Substitutions in a minibinder against a Commensalibacter OmpA-like domain

The binder covered a patch of an OmpA-like domain-containing protein from Commensalibacter, where an exposed strand lay among loops and helices, offering hydrophobic side chains, backbone groups and nearby charges. All structures and binding outcomes here were computed by a model, and none was measured.

Target sequence: MRRFLPIIFGSLLLAACSQTTSLTPNNNRTYVIFFPFASSELDDAAMTTINQAVKYAKSFPEKQVYVEGYAAVYGDMSLDEMMASQRTQAVAQQIVTDGVDKVRVHDSAQPPANQADQVAARRVEIEVK

Starting binder, 63 residues: SELEERLFRDYIIIFKILKRARKNGNEFTIEEMKKIALSGFKGESEKIRKKVKERFDKYFGKQ

Modelled complex:
């Protein structure tokens, strides 16, 4: 008596369910860093946020990392625009230093989207998408 | 004062930005969101920063 038939039955059941749902819906993440006036210094809160973004980027190597700096709207001077560039570069450099491949990191300074709230405009957003 | 009220409204907008980021998969605690938000006020006097924090705690402490 040979007992070969039970093995085939077991493996077929494992293939039948839910494994096609391993493609998780949009797990893109946004991280935000706010800065005081005239500063591009990465404080403890900024470093913690960057660490979280880096850990996520390392867990999903197919995703790109976008670092977007914001500035005050037109009519405020070049200081805020220069600070937005410096903030963006500081954050992007720290991400690379923390181990995300440079080719995956894309930094840009965005045009101001909201001038009414000056603290809210002094930010960098990190998107892992 | 008017300055304190403007800074408090600005703080609320910052918190709304962070809540949107949290909804997109970040697992910020409320305390982490406070720390991230308060970074933007480090240039303000200690008196103003304390008043903004107290109003933030009151506004969200019962939400």
């Amino acid at each position: 008596m040979r007992r070969f038939l039970p093995i085939i039955f077991g493996s077929l059941l494992l293939a039948a369910c839910s494994q096609t749902t391993s493609l998780t819906p949009n797990n893109n993440r946004t991280y935000v860093i706010f800065f005081p006036f005239a500063s591009s210094e990465l404080d403890d809160a900024a470093m913690t946020t960057i660490n979280q973004a880096v850990k996520y980027a390392k867990s999903f190597p197919e995703k790109q990392v976008y670092v977007e700096g914001y500035a005050a709207v037109y009519g405020d001077m070049s200081l805020d625009e220069m600070m937005a560039s410096q903030r963006t570069q500081a954050v992007a450099q720290q991400i690379v230093t923390d181990g995300v491949d440079k080719v995956r990191v894309h930094d840009s300074a965005q045009p101001p989207a909201n001038q009414a709230d000056q603290v809210a405009a002094r930010r960098v957003e990190i998107e892992v998408k | 004062s008017e300055l304190e009220e403007r800074l408090f409204r600005d703080y609320i907008i910052i918190f709304k930005i962070l809540k949107r980021a949290r909804k997109n998969g970040n697992e910020f605690t409320i305390e982490e969101m406070k720390k991230i938000a308060l970074s933007g006020f480090k240039g303000e006097s200690e008196k103003i920063r304390k008043k903004v924090k107290e109003r933030f705690d009151k506004y969200f402490g019962k939400q």

The binder's first helix lay across target Val32, Phe34, Val119 and Ala120, and the following loop met Arg29 to Tyr31. Its second helix and the next loop reached Phe34, Pro36, Asp43, Val119 and Arg122. Each step changed the parent sequence, meaning the best design so far, and was compared with it. Substituted residues always belong to the binder, and their partners to the target.

Step 1. Ala21Glu, Asn24Ser and Phe41Asp were made together. Ala21 had rested on Thr30, Asn24 had grazed Asn28 to Thr30, and Phe41 had covered Val119. The set was predicted to be severely damaging, and no reliable binding arrangement emerged. Placing carboxylates at nonpolar contacts may have been costly, though the substitutions could not be separated.

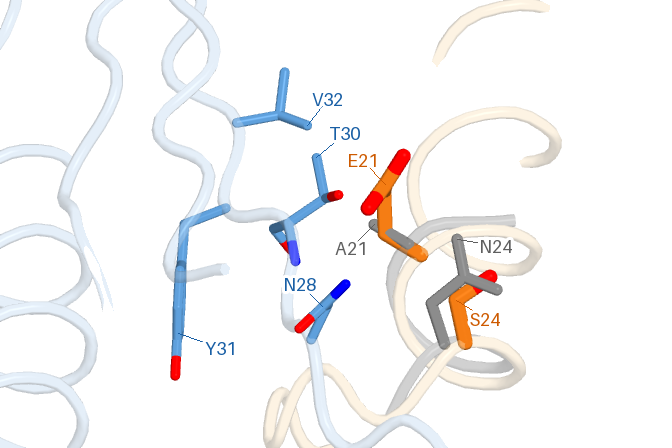
Ala21Glu and Asn24Ser overlaid on the parent's pose near Asn28, Thr30, Tyr31 and Val32, with old side chains gray, new ones orange and target residues blue. Here and below, any dashes link polar atoms that lie close in one sampled model; the text counts only contacts that most of the models share.

Step 2. Glu32Asp shortened a second-helix side chain that had brushed Gln52. It was predicted to be tolerated, with essentially no change, and the parent stayed. Aspartate kept the charge and the faint contact, while binder Asn26 gained packing against Arg29.

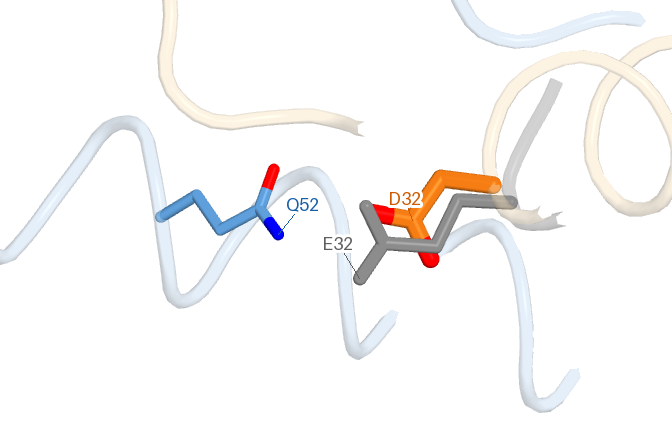
Glu32Asp beside target Gln52.

Step 3. Asp10Trp, Asn24Tyr and Gly40Leu enlarged three residues. Asp10 had touched Val119 and hydrogen-bonded to the backbone of Val119 and Ala120, Asn24 had skimmed the strand, and the Gly40 backbone had bonded to Arg122. Severe damage was predicted, with no dependable placement of the binder. Crowding at one or more sites was a plausible cause.

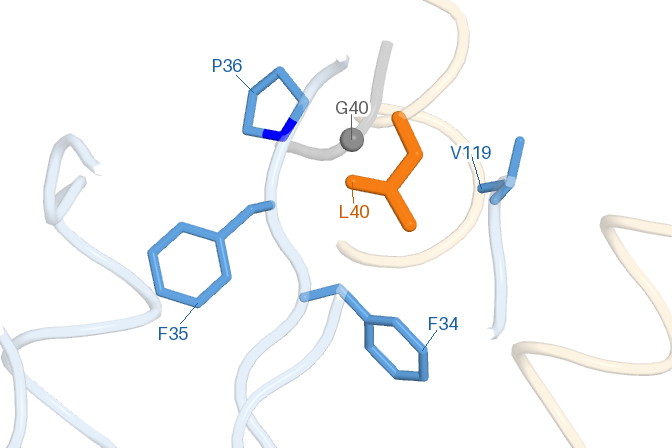
Gly40Leu with target Phe34, Phe35, Pro36 and Val119.

Step 4. Asp10Ala removed the first-helix carboxylate that bonded to the Val119 and Ala120 backbone. This was predicted to be advantageous and became the parent sequence. Alanine lost those bonds but still packed against Val119. Perhaps they had not repaid the cost of stripping water from a charge, and alanine also suits helices.

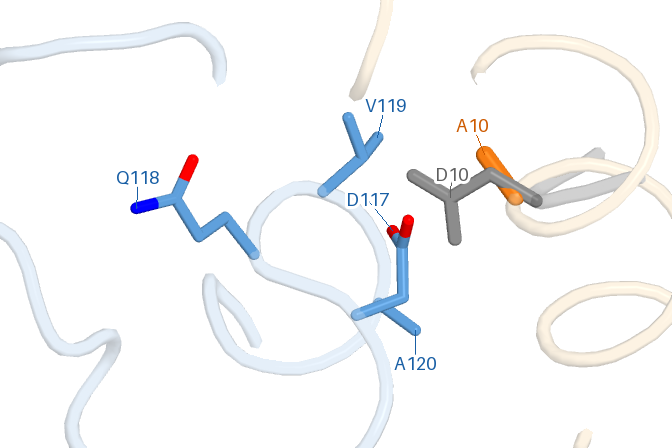
Asp10Ala beside target Asp117, Gln118, Val119 and Ala120.

Step 5. Ile12Leu and Lys23Glu changed first-helix residues without lasting target contacts, while Phe28Met replaced a loop residue lying against Tyr31. The combination was predicted to be advantageous and was carried forward. Leu12 and Glu23 made no persistent contacts, Met28 only brushed Gln52, and binder Ala21 loosened from Thr30. The contacts did not explain the gain.

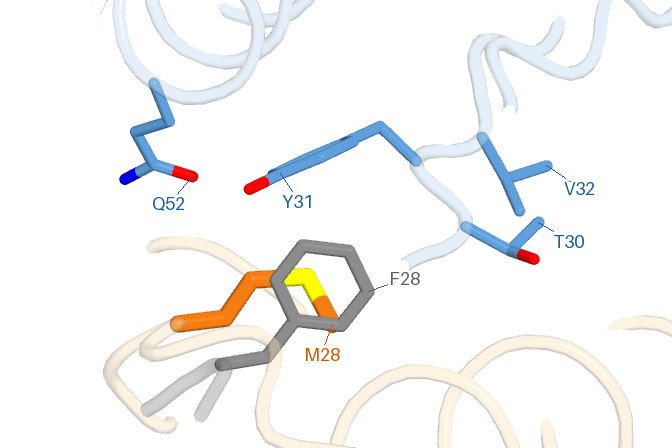
Phe28Met with target Thr30, Tyr31, Val32 and Gln52.

Step 6. Ile13Asp replaced a first-helix contact with Ala120, and Ile48Thr altered a third-helix residue with no regular partner. The pair, predicted to be advantageous, joined the parent sequence. Asp13 hydrogen-bonded to the Asp117 backbone, while Thr48 still had no partner. A polar anchor may have suited this target loop, but neither substitution was tested alone.

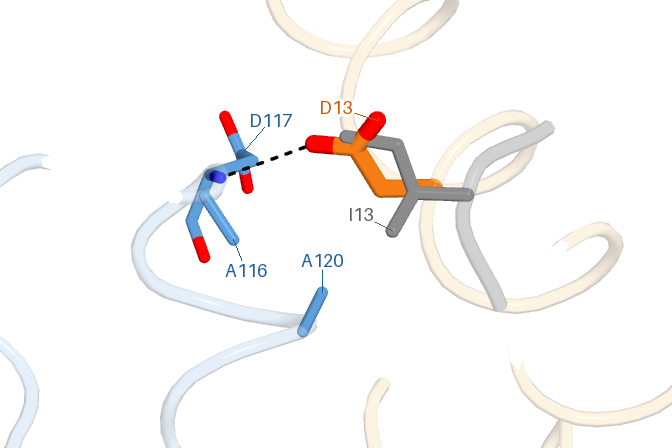
Ile13Asp near target Ala116, Asp117 and Ala120.

Step 7. Asn26Gln lengthened a loop residue that had bonded to the Thr30 backbone and leaned on Tyr31. It was predicted to be severely damaging. Glutamine kept Tyr31 but bonded to Thr49 and the Val32 backbone instead, while binder Glu27 reached Gln52 and Ile36 met Ala45. The Gly25 bond and Glu27 salt bridge to Arg29 disappeared, as did the Asp13 bond to Asp117. The extra methylene apparently shifted the loop's alignment along the strand.

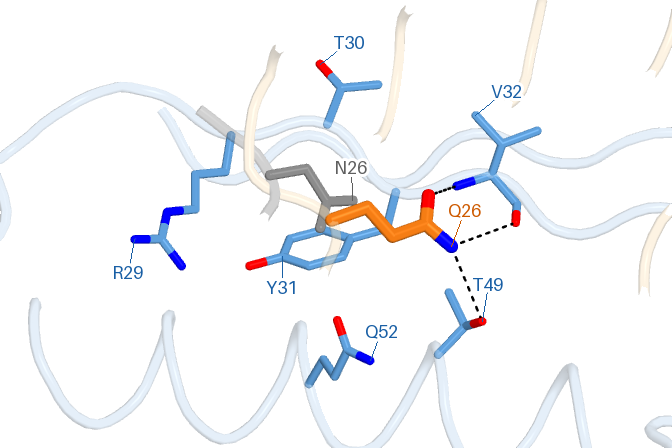
Asn26Gln among target Arg29, Thr30, Tyr31, Val32, Thr49 and Gln52.

Step 8. Gly43Asn added a side chain after the second helix, where glycine had made no sustained contact. The substitution was predicted to be highly damaging. Asparagine packed against Pro36 and bonded to the Phe37 backbone, but the distant salt bridge from binder Glu27 to Arg29 was lost. The loop may have needed glycine's backbone freedom.

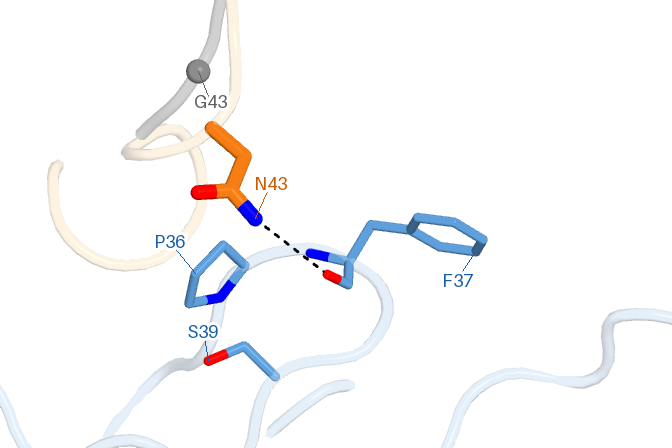
Gly43Asn near target Pro36, Phe37 and Ser39.

Step 9. Ala21Lys, Asn26Glu and Phe41Leu replaced, respectively, a light contact with Thr30 and Val32, the contacts with Thr30 and Tyr31, and the ring on Val119. Together they were predicted to be severely damaging, leaving the binder's position uncertain. Glutamate is longer than asparagine and lacks its hydrogen-bond donor, although the other substitutions could also have contributed.

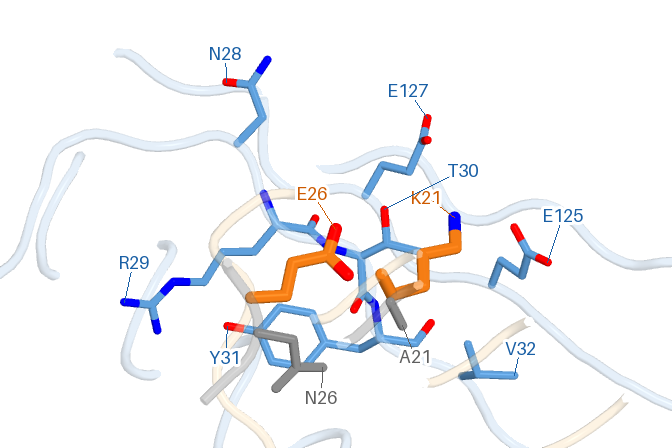
Asn26Glu and Ala21Lys overlaid on the parent's pose near target Asn28 to Val32, Glu125 and Glu127.

Step 10. Arg6Tyr, Ile17Phe and Glu27Gln came together. Arg6 had grazed Asp117, Ile17 had sat against Val32, Phe34 and Arg123, and Glu27 had formed the Arg29 salt bridge. The result was predicted to be damaging, though less than in step 9. Tyr6 reached Val119, Phe17 traded Val32 for Ala120, and Gln27 only skimmed Arg29. Binder Asp13 replaced Ala10 in packing against Asp117. Losing the charge pair and the Val32 contact may have outweighed the aromatic additions.

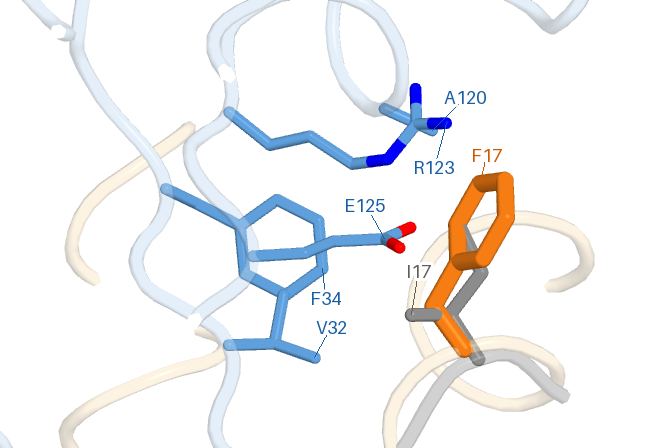
Ile17Phe with target Val32, Phe34, Ala120, Arg123 and Glu125.

Step 11. Asn26Arg changed the residue bonded to Thr30, and Ile36Phe enlarged a second-helix contact with Phe34. This pair was predicted to be heavily damaging, and no convincing complex formed. Arginine probably overreached asparagine's site, but crowding at Phe34 was also possible.

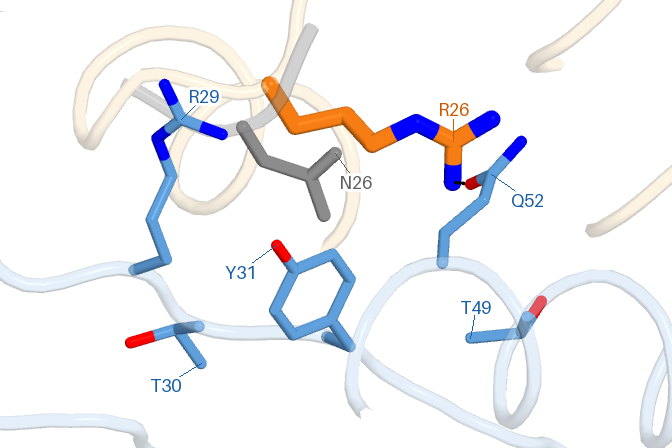
Asn26Arg among target Arg29, Thr30, Tyr31, Thr49 and Gln52.

Step 12. Ala37Gly removed a second-helix methyl group that had just reached Phe34. The model predicted it to be severely damaging. The faint contact remained, but binder Glu32 lost a hydrogen bond it had acquired with Gln52. Since glycine tends to destabilize helices, a less secure second helix was a likely explanation.

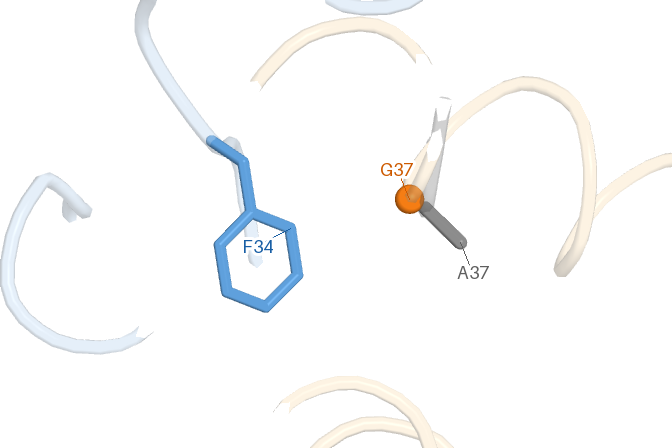
Ala37Gly beside target Phe34.

Step 13. Ile14Val trimmed a first-helix residue set against Phe34, Val119 and Ala120, while Asn26Gln again lengthened the Thr30 partner. The pair was predicted to be severely damaging. Valine retained its neighbours and binder Ala21 settled on Val32, but Gln26 repeated the rearrangement of step 7, which had been costly by itself.

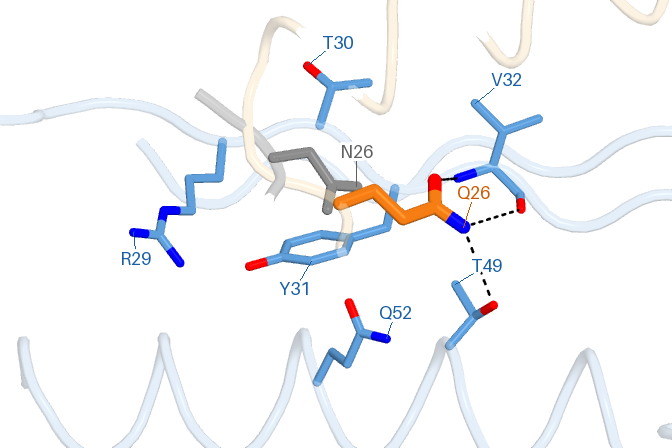
Asn26Gln with target Arg29 to Val32, Thr49 and Gln52.

Step 14. Gly25Asn altered the loop residue whose backbone had bonded to Arg29. Here the change was predicted to be highly damaging. Asn25 merely packed against Arg29, and neighbouring Asn26 lost both Thr30 and Tyr31. Glycine probably permitted a turn that held its neighbour in place.

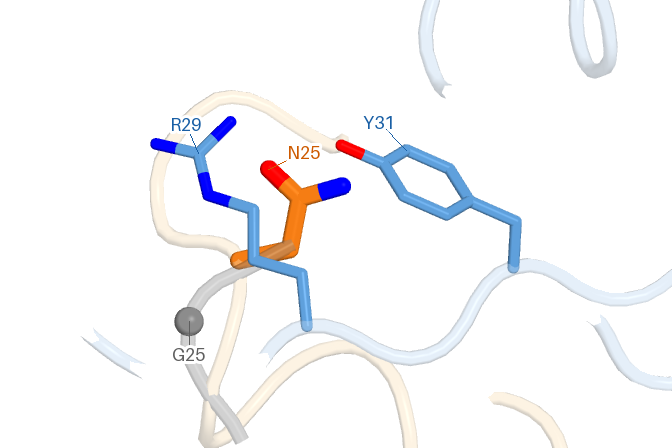
Gly25Asn near target Arg29 and Tyr31.

Step 15. Asn26Gln and Gly43Asn were combined, replacing the Thr30 partner and the glycine without lasting contacts. Like each alone, they were predicted to be severely damaging. Gln26 again bonded to Val32 and Thr49, Asn43 met Pro36 and Phe37, and binder Asn24 and Glu27 bonded to Thr30 and Gln52, respectively. However, Gly25 released Arg29, Ala10 left Asp117, and Asp13 lost its bond while lying near Asp117's like charge. The added bonds seemingly could not compensate.

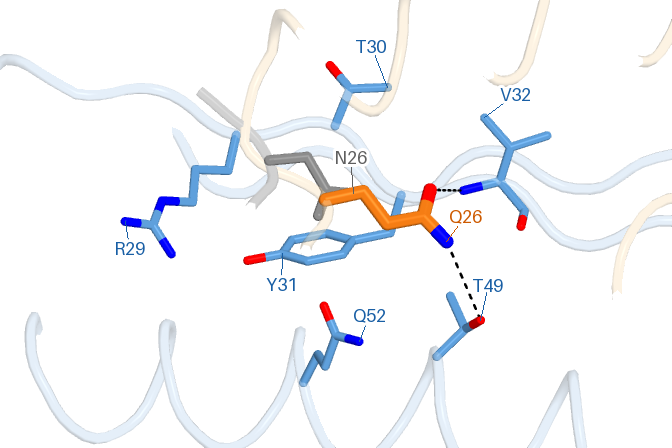
Asn26Gln beside target Arg29, Thr30, Tyr31, Val32, Thr49 and Gln52.

Step 16. Ile14Val was made alone, at the contact with Phe34, Val119 and Ala120. It was predicted to be tolerated, scarcely differing from the parent, which was retained. Valine kept the same partners, and binder Asp13 gained packing against Asp117. Either branched side chain seemed sufficient, pointing to Asn26Gln as the problem in step 13.

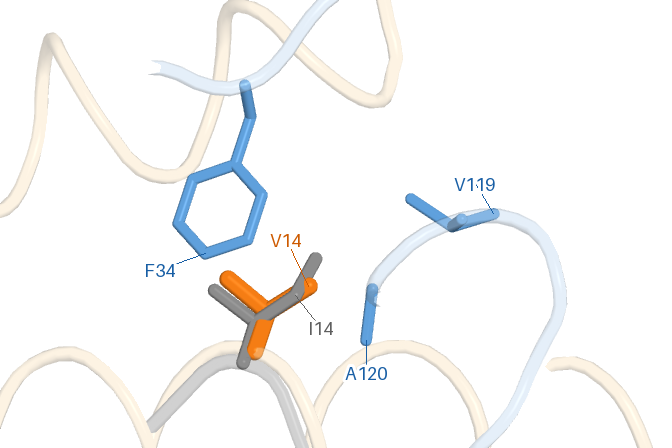
Ile14Val against target Phe34, Val119 and Ala120.

Step 17. Ile17Leu and Leu18Met reshaped first-helix residues that both touched Phe34, while Ser39Leu removed a hydroxyl bonded to Asp43. The set was predicted to be severely damaging, with no trustworthy binding geometry. Altered packing or a greasy group beside a carboxylate could have been responsible.

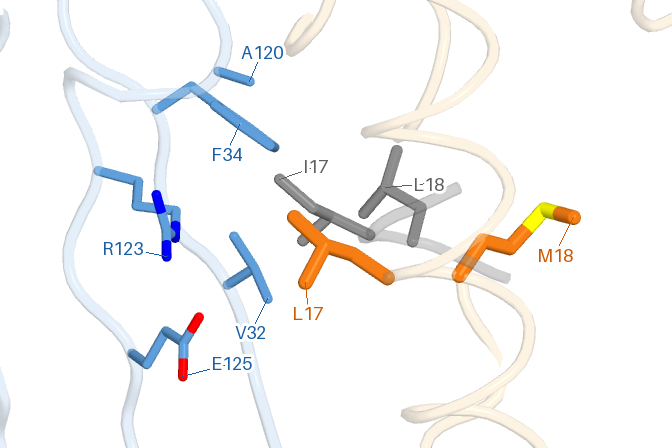
Ile17Leu and Leu18Met near target Val32, Phe34, Ala120, Arg123 and Glu125.

The best design was the parent sequence from step 6, carrying Asp10Ala, Ile12Leu, Ile13Asp, Lys23Glu, Phe28Met and Ile48Thr. It was predicted to be far better than the start, with a confidently modelled interface.

Final binder: SELEERLFRAYLDIFKILKRARENGNEMTIEEMKKIALSGFKGESEKTRKKVKERFDKYFGKQ

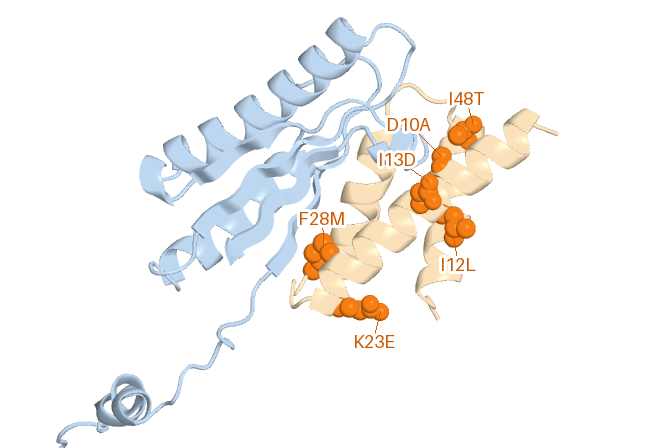
The final complex, with the target pale blue, the binder pale orange and side chains differing from the start as orange spheres.

The predictions favored a hydrophobic centre, with binder Ile14, Ile17, Leu18 and Ile36 around target Phe34, and Ala10 and Phe41 on Val119. Valine also served at position 14, and alanine was preferred to aspartate at 10. Polar contacts bordered this centre: binder Gly25 and Glu27 with target Arg29, Asn26 with the Thr30 backbone, Asp13 with the Asp117 backbone, Glu32 with Gln52, Ser39 and Lys42 with Asp43, and the Gly40 backbone with Arg122. Many of these positions were varied only in groups, and Lys42 never, so their individual needs remained uncertain.

The clearest predicted preferences were a short amide at binder position 26, glycine at 25 and 43, and alanine over glycine at 37. The predictions argued against lengthening Asn26 or disturbing those glycines, even when doing so added hydrogen bonds, and more tentatively against adding bulk or charge at close nonpolar contacts.